The binder, a nanobody, covers a mostly helical surface of the Flavobacteriaceae tellurite resistance protein TerB. Two helical stretches and the loop between them present a mix of nonpolar, polar and charged side chains. All structures and binding effects here are computed, and none is measured.

Target: MKPSQNTIISFYENLGKLFYAIAAADNVVEDVEFNVLKETVKNKWTKIDHIDDDFHSDAAYQIETVFDWLNNEGFSDSKTCYNEFIDFKREHPSLFTEETKSLIIQTATKIAASVADLNKSELMLVAKLSIEFKKTD

Starting nanobody: QLQLVESGGGLVQAGGSLRLSCTASGSVFQMGWFRQGPGKEREFVASIGWSPGRTYYVDSVKGRFTISRDNAKNTLYLQMNSLKSEDTAVYYCAALRRLNGLYSFHWGKGTRVTVSS

Predicted complex (target, then binder):
């Protein structure tokens, strides 16, 4: 069954929450982390599932839009954003293909490594994400 | 495909010591140890970066555990001293790899540490 456009938009919005949770794990989001995300969205996420139409390209940019909004508003902490992503993943497991999971881990790790070695909080979140993606649910 | 091979686990009396090792089959830029006790979620123990080799520890092991790395052997170590029953867990090696701009996260299969009173 093909997901609705609203579900596809929610998928990308929840990726924005996840990547914000990674970047904000130590309470400070660096400009380089946002720049790495924007580059990765442009070069990778707009092309996921090998679909090249205006809707999917526009929807993929919701990743960075949500990230930027969370960073500017300051109302949601890293743990809350991570848990909301996990809830979405568990409600919509068919959206998380092996290709998608791989790109999610790659993007999360690249963001976390963009400033320096991963600190304790960043390493814990990437590790938790890796464990979640190995579950057979 | 990166492989992580752990060794050094076993049974030890409280107050004793063990040294865990983990050898990576290819280049990595950060490695660390996690552990999973009975009925618990996997938790962070310690990590060490590539350069300048920054170390991090969970508070419960500070002063007792020392993480170190031999870059020539591509091997991570965890020296565990003054072991307590609370340290009983399966210890997992983890590594972060950057290869040709691609980032990935890898787990070992784990090595069992049992601390008896």
């Amino acid at each position: 069954m093909k997901p609705s456009q609203n579900t596809i938009i929610s998928f990308y919005e929840n990726l924005g929450k996840l990547f914000y949770a990674i970047a904000a794990a130590d309470n400070v989001v660096e400009d380089v982390e946002f720049n790495v995300l924007k580059e990765t969205v442009k070069n990778k996420w707009t092309k996921i599932d090998h679909i090249d139409d205006d809707f999917h390209s526009d929807a993929a940019y919701q990743i960075e839009t949500v990230f930027d909004w969370l960073n500017n508003e300051g109302f949601s902490d890293s743990k809350t954003c991570y848990n909301e992503f996990i809830d979405f993943k568990r409600e919509h497991p068919s959206l998380f293909t092996e290709e998608t999971k791989s790109l999610i881990i790659q993007t999360a790790t690249k963001i976390a490594a963009s400033v320096a070695d991963l600190n304790k909080s960043e390493l814990m979140l990437v590790a938790k994400l890796s464990i979640e993606f190995k579950k057979t649910d | 495909q990166l492989q992580l091979v752990e060794s050094g686990g076993g049974l030890v009396q409280a107050g004793g010591s063990l040294r865990l090792s983990c050898t990576a089959s290819g280049s990595v830029f950060q490695m660390g140890w996690f552990r999973q006790g009975p009925g618990k979620e996997r938790e962070f123990v310690a990590s060490i970066g590539w350069s300048p080799g920054r170390t991090y520890y969970v508070d419960s092991v500070k002063g007792r555990f020392t993480i170190s790395r031999d870059n020539a052997k591509n091997t991570l170590y965890l020296q565990m001293n003054s072991l307590k029953s609370e340290d009983t867990a399966v210890y997992y090696c983890a590594a972060l790899r950057r290869l040709n701009g691609l980032y990935s996260f890898h787990w070992g299969k784990g090595t069992r540490v049992t601390v008896s009173s």

Numbering is sequential along each chain, with no antibody scheme. The site spans target Ile105 to Lys134, and its loop runs from Ala116 to Asn119. The starting nanobody is the first lead.

## Mutant 1

The binding call for Leu102→Ile with Tyr103→Trp is a large predicted loss. Ile102 sits closer against target Gln106, and Trp103 covers target Thr109, Lys110 and Ala113 as tyrosine does. Nearby, binder Phe29 shifts from target Ala113 to Asp117, and binder Gln30 leaves Asp117. The larger ring may displace its neighbors, though neither substitution is isolated. The starting design stays.

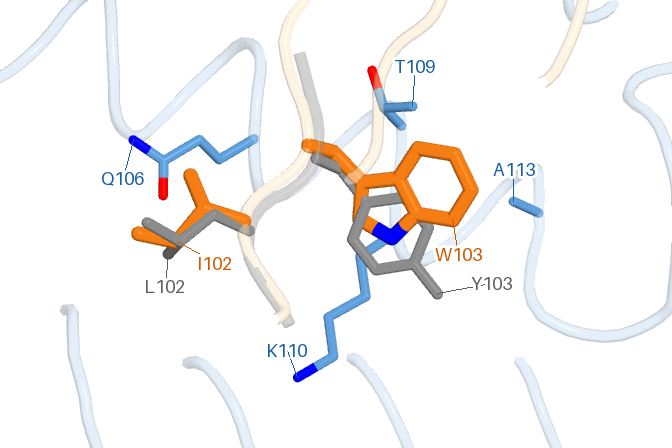
Tyr103→Trp and Leu102→Ile beside target Gln106, Thr109, Lys110 and Ala113, with old side chains gray, new ones orange and target residues blue. Only one of the repeated predictions is pictured each time, with dashes for its possible hydrogen bonds; only those that persist from model to model count as bonds in the text.

## Mutant 2

After Leu96→Val and Leu102→Val, the predicted affinity is higher. Val96 keeps leucine's contact with target Leu118 and adds Thr109. Val102 rests against target Gln106, which leucine only grazes, and binder Phe29 picks up target Asp117. The shorter side chains may let the nanobody settle closer. Both enter the current lead.

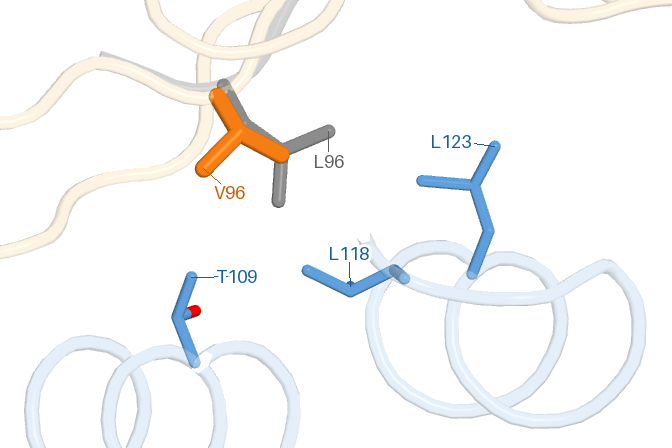
Leu96→Val near target Thr109, Leu118 and Leu123.

## Mutant 3

Taken together, Gln30→Phe and Val102→Gln appear to strongly disfavor modelled binding. Gln30 lies against target Asp117 and Leu118 and hydrogen-bonds to the Leu118 backbone. Phenylalanine cannot make that bond and finds no lasting contact. Gln102 only skims target Lys44 and Gln106, and binder Phe29 loses target Asp117. Either substitution could contribute, and neither is kept.

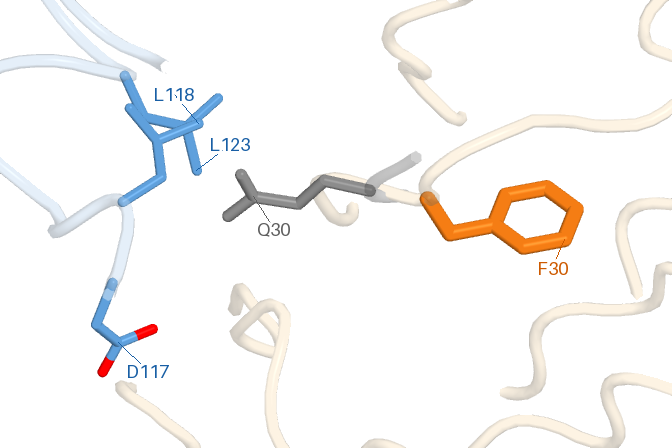
Gln30→Phe near target Asp117, Leu118 and Leu123.

## Mutant 4

For Ser104→Gly, the predicted direction of binding is essentially flat. Serine has no stable target contact and glycine merely brushes target Thr109, so the hydroxyl seems dispensable. The current lead retains Ser104.

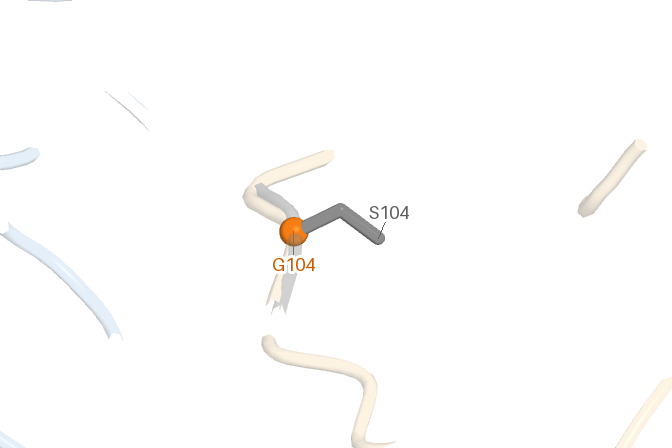
Ser104→Gly, with no target residue close enough to draw.

## Mutant 5

The computed call for Ser47→Ile, Gly49→Asn and Val102→Ile is a large loss. Ile47 firms up a faint contact with target Leu123, Asn49 grazes target Leu118 as well as Asp117, and Ile102 stays on target Gln106. However, binder Gln30 loses its backbone hydrogen bond, and both it and Phe29 leave target Asp117. Added bulk may push the target loop away. The set is dropped.

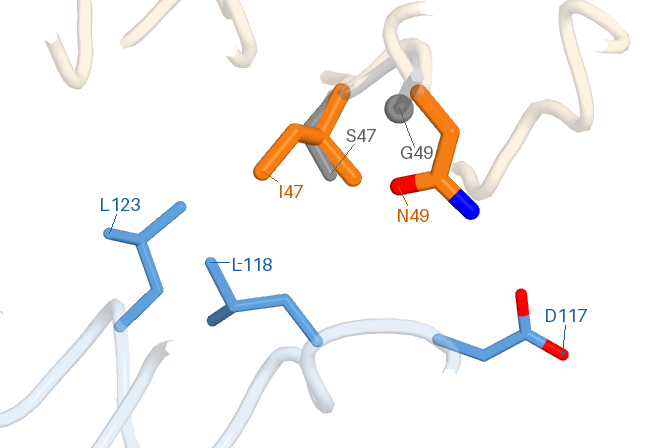
Ser47→Ile and Gly49→Asn near target Asp117, Leu118 and Leu123.

## Mutant 6

After Tyr103→Val and Ser104→Trp, the expected affinity is much lower. Valine keeps target Thr109 and Lys110 but falls short of Ala113, while Trp104 hardly reaches target Gln106. Binder Phe29 moves from target Ala113 to Ala116, and binder Val102 loses Gln106. A new hydrogen bond from binder Arg98 to the Ala113 backbone apparently cannot offset the lost packing. The current lead stands.

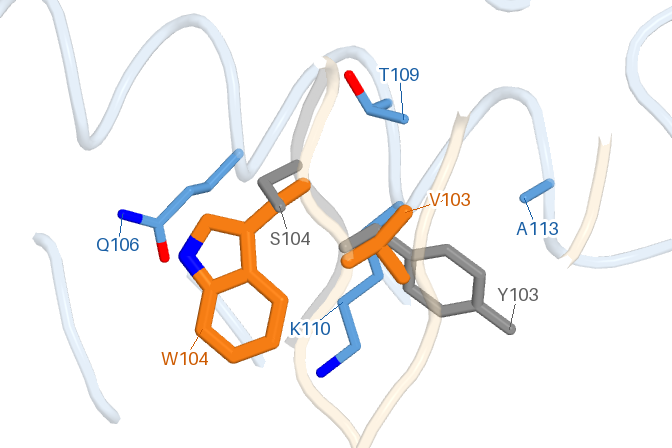
Tyr103→Val and Ser104→Trp near target Gln106, Thr109, Lys110 and Ala113.

## Mutant 7

Taken on its own, Arg54→Ser appears to disfavor predicted binding. Arginine forms a salt bridge with target Asp117, which the short, neutral serine scarcely reaches. Losing that charge pair is the likely cost. Arg54 stays.

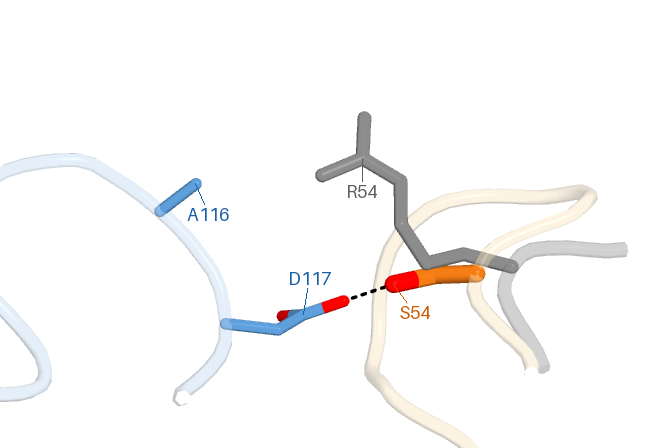
Arg54→Ser near target Ala116 and Asp117.

## Mutant 8

For Gln30→Lys with Val96→Thr, the computed direction is sharply downward. In the current lead, Gln30 holds the target loop and Val96 meets target Thr109 and Leu118. The mutant cannot be placed reliably, so its contacts are unknown. A charge and a hydroxyl may both be poorly tolerated beside nonpolar Leu118. Neither is carried forward.

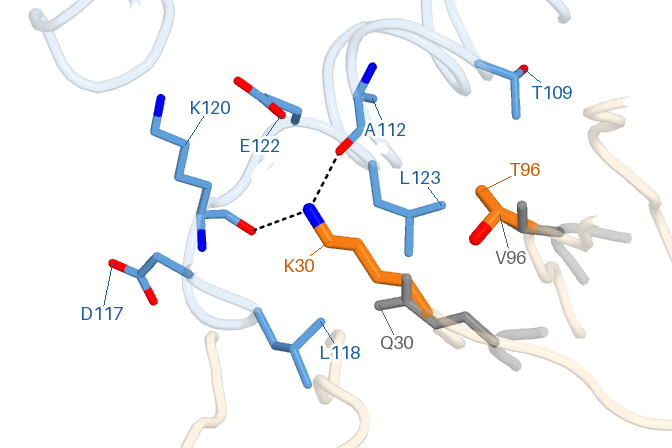
Gln30→Lys and Val96→Thr near target Thr109, Asp117, Leu118 and Leu123.

## Mutant 9

The binding call for Arg98→Asn, Asn100→Gly and Ser104→Thr is a predicted gain. Positions 98 and 100 make no persistent target contact before or after. Thr104 just reaches target Gln106, and binder Phe105 loses target Leu123. These contacts do not explain the gain, although a change in binder loop shape might. All three join the current lead.

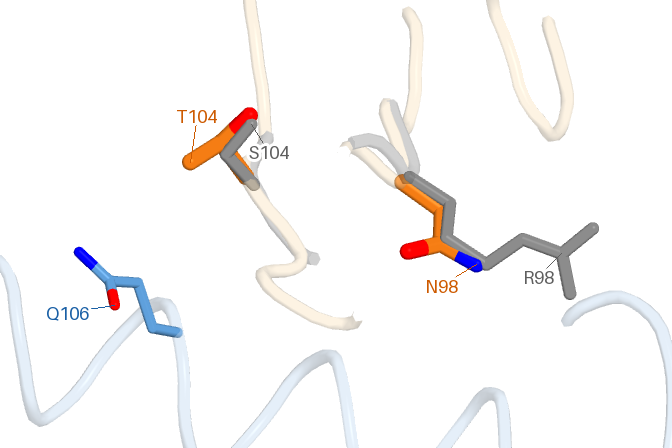
Ser104→Thr and Arg98→Asn, shown with target Gln106.

## Mutant 10

After Phe29→Gln, Gln30→Tyr and Ser47→Ile, the modelled affinity is far lower. Gln29 gives up the ring's contacts with target Ala113 and Asp117. Tyr30 retains target Leu118 but loses the hydrogen bond and Asp117. Ile47 also meets Leu118, while binder Phe34 leaves target Leu123. A looser hold on the target loop is a plausible cause. The current lead is unchanged.

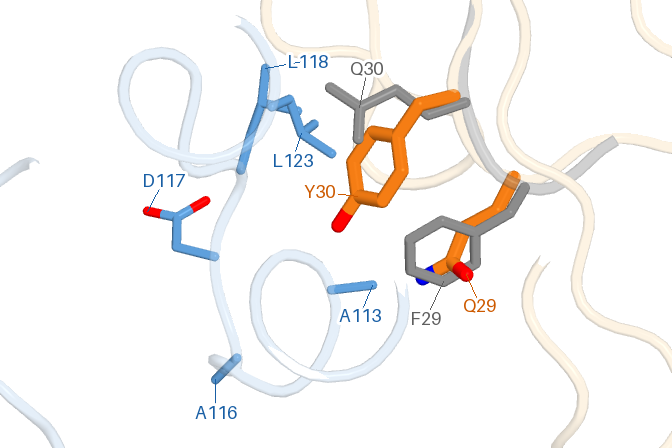
Gln30→Tyr and Phe29→Gln near target Ala113, Ala116, Asp117 and Leu118.

## Mutant 11

As a pair, Tyr103→Trp and Phe105→Leu appear to strongly disfavor computed binding. Trp103 keeps tyrosine's partners. Phe105 spans target Val126, Ala127 and Ser130, whereas leucine reaches only Val126, and binder Val96 loses target Thr109. Binder Arg54 gains a salt bridge and Tyr56 a hydrogen bond to target Asp117, but thinner packing on the helices may outweigh them. Both substitutions are set aside.

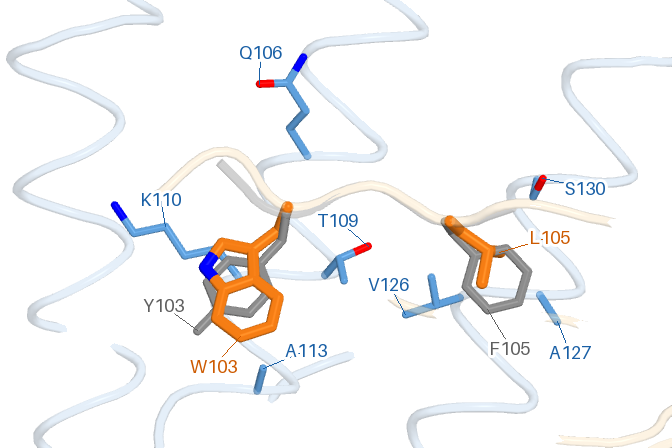
Tyr103→Trp and Phe105→Leu near target Thr109, Lys110, Ala113, Val126, Ala127 and Ser130.

## Mutant 12

For Gln30→Pro, the predicted direction is steeply downward. No reliable complex emerges, so new contacts cannot be read. Proline has no donor to replace glutamine's hydrogen bond to target Leu118, and it constrains the binder backbone. Either effect could matter. Gln30 stays.

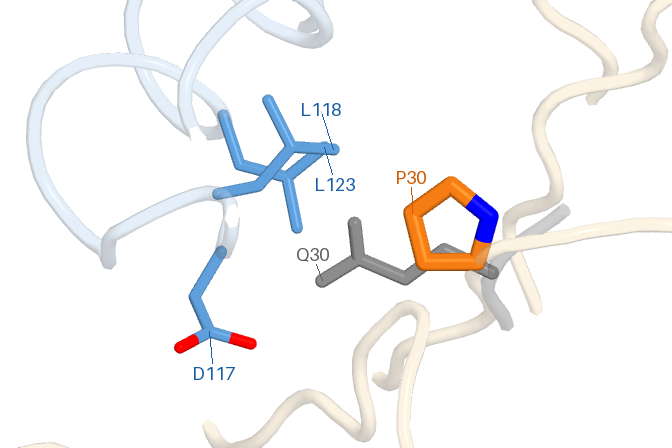
Gln30→Pro near target Asp117, Leu118 and Leu123.

## Mutant 13

The modelled binding call for Pro52→Ser is a gain. Proline makes no lasting target contact, while serine hydrogen-bonds to target Asp117. Binder Tyr56 now rests against that aspartate too. A small donor seems to suit the carboxylate, and a less rigid backbone may help. Ser52 enters the current lead.

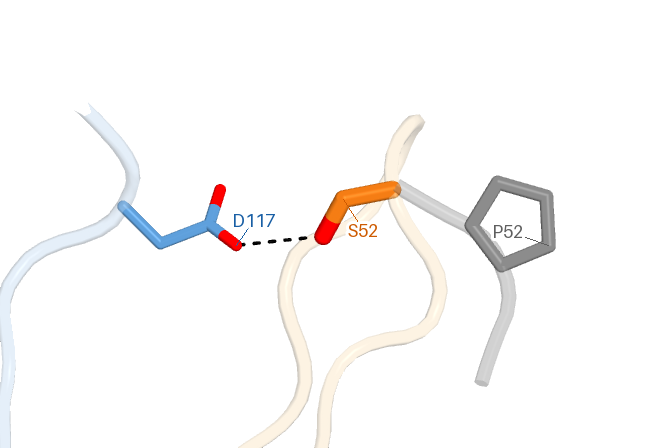
Pro52→Ser beside target Asp117.

## Mutant 14

After Gln30→Lys, Ser52→Asn and Tyr103→Trp, the predicted affinity is much lower. The replaced residues supply hydrogen bonds to target Leu118 and Asp117 and packing around target Lys110. The mutant's placement is too uncertain to show what survives. Lys30 and Trp103 each appear in earlier losses, but never alone. Nothing is carried forward.

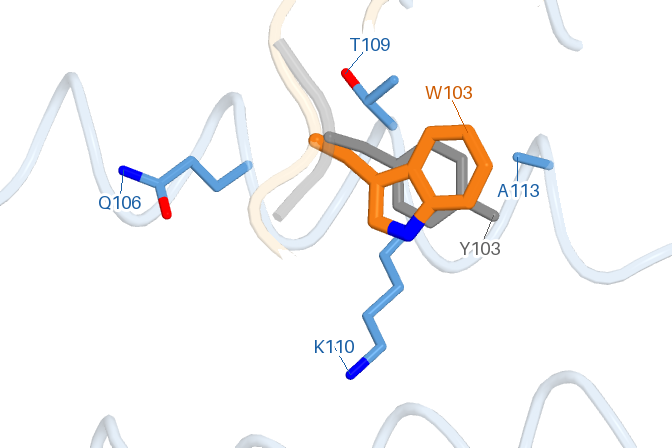
Tyr103→Trp near target Gln106, Thr109, Lys110 and Ala113.

## Mutant 15

Taken together, Phe29→Ser, Gln30→Tyr and Tyr56→Thr appear to strongly disfavor predicted binding. Ser29 loses target Ala113 and Asp117, and Thr56 trades target Asp117 and Asn119 for a glancing touch on Lys120. Tyr30 stays against target Asp117 and Leu118, but hydrogen-bonds to Asp117 and the Ala116 backbone instead of Leu118. Binder Val96 regains Leu118. These new contacts seem unable to replace the lost rings and glutamine. The current lead stands.

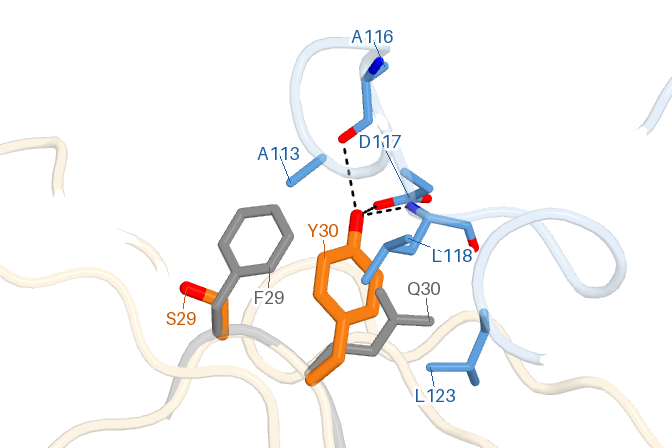
Gln30→Tyr and Phe29→Ser near target Ala113, Ala116, Asp117 and Leu118.

## The lead and its interface

Mutant 13 is the best overall, with predicted binding far better than the starting design's. It carries Pro52→Ser, Leu96→Val, Arg98→Asn, Asn100→Gly, Leu102→Val and Ser104→Thr.

Final nanobody: QLQLVESGGGLVQAGGSLRLSCTASGSVFQMGWFRQGPGKEREFVASIGWSSGRTYYVDSVKGRFTISRDNAKNTLYLQMNSLKSEDTAVYYCAAVRNLGGVYTFHWGKGTRVTVSS

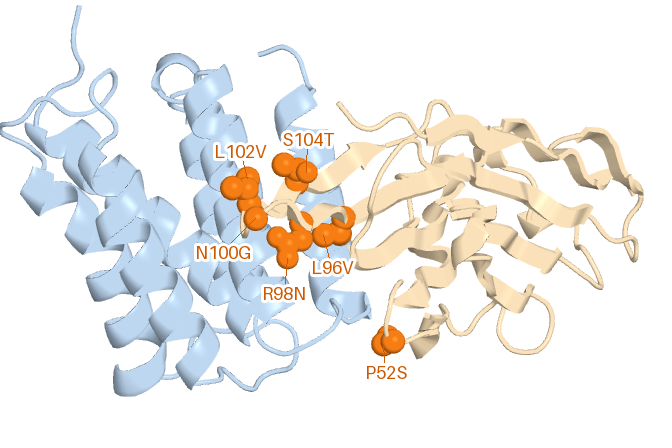
The final complex, with the target pale blue, the binder pale orange and side chains that differ from the start as orange spheres.

At the target loop, the predictions favor well-placed polar groups flanked by rings. Binder Gln30 bonds to the target Leu118 backbone and binder Ser52 to target Asp117, with binder Phe29 and Tyr56 packed alongside. Arginine is preferred to serine at binder position 54, although its salt bridge is not a steady feature of the final complex.

On the helices, they favor aromatic cover: binder Tyr103 over target Thr109, Lys110 and Ala113, and binder Phe105 over target Val126, Ala127 and Ser130. Compact valines at binder positions 96 and 102 are favored as a pair. Binder Phe34, Arg42, Phe44 and Trp107 line the helix from target Lys120 to Ile131, but no mutant tests them.

The predictions argue most consistently against replacing binder Gln30. They also disfavor combinations that remove the rings at binder positions 29, 56, 103 or 105, enlarge Tyr103 to tryptophan, or add bulk at 47 and 49, though the individual costs of those substitutions remain unresolved.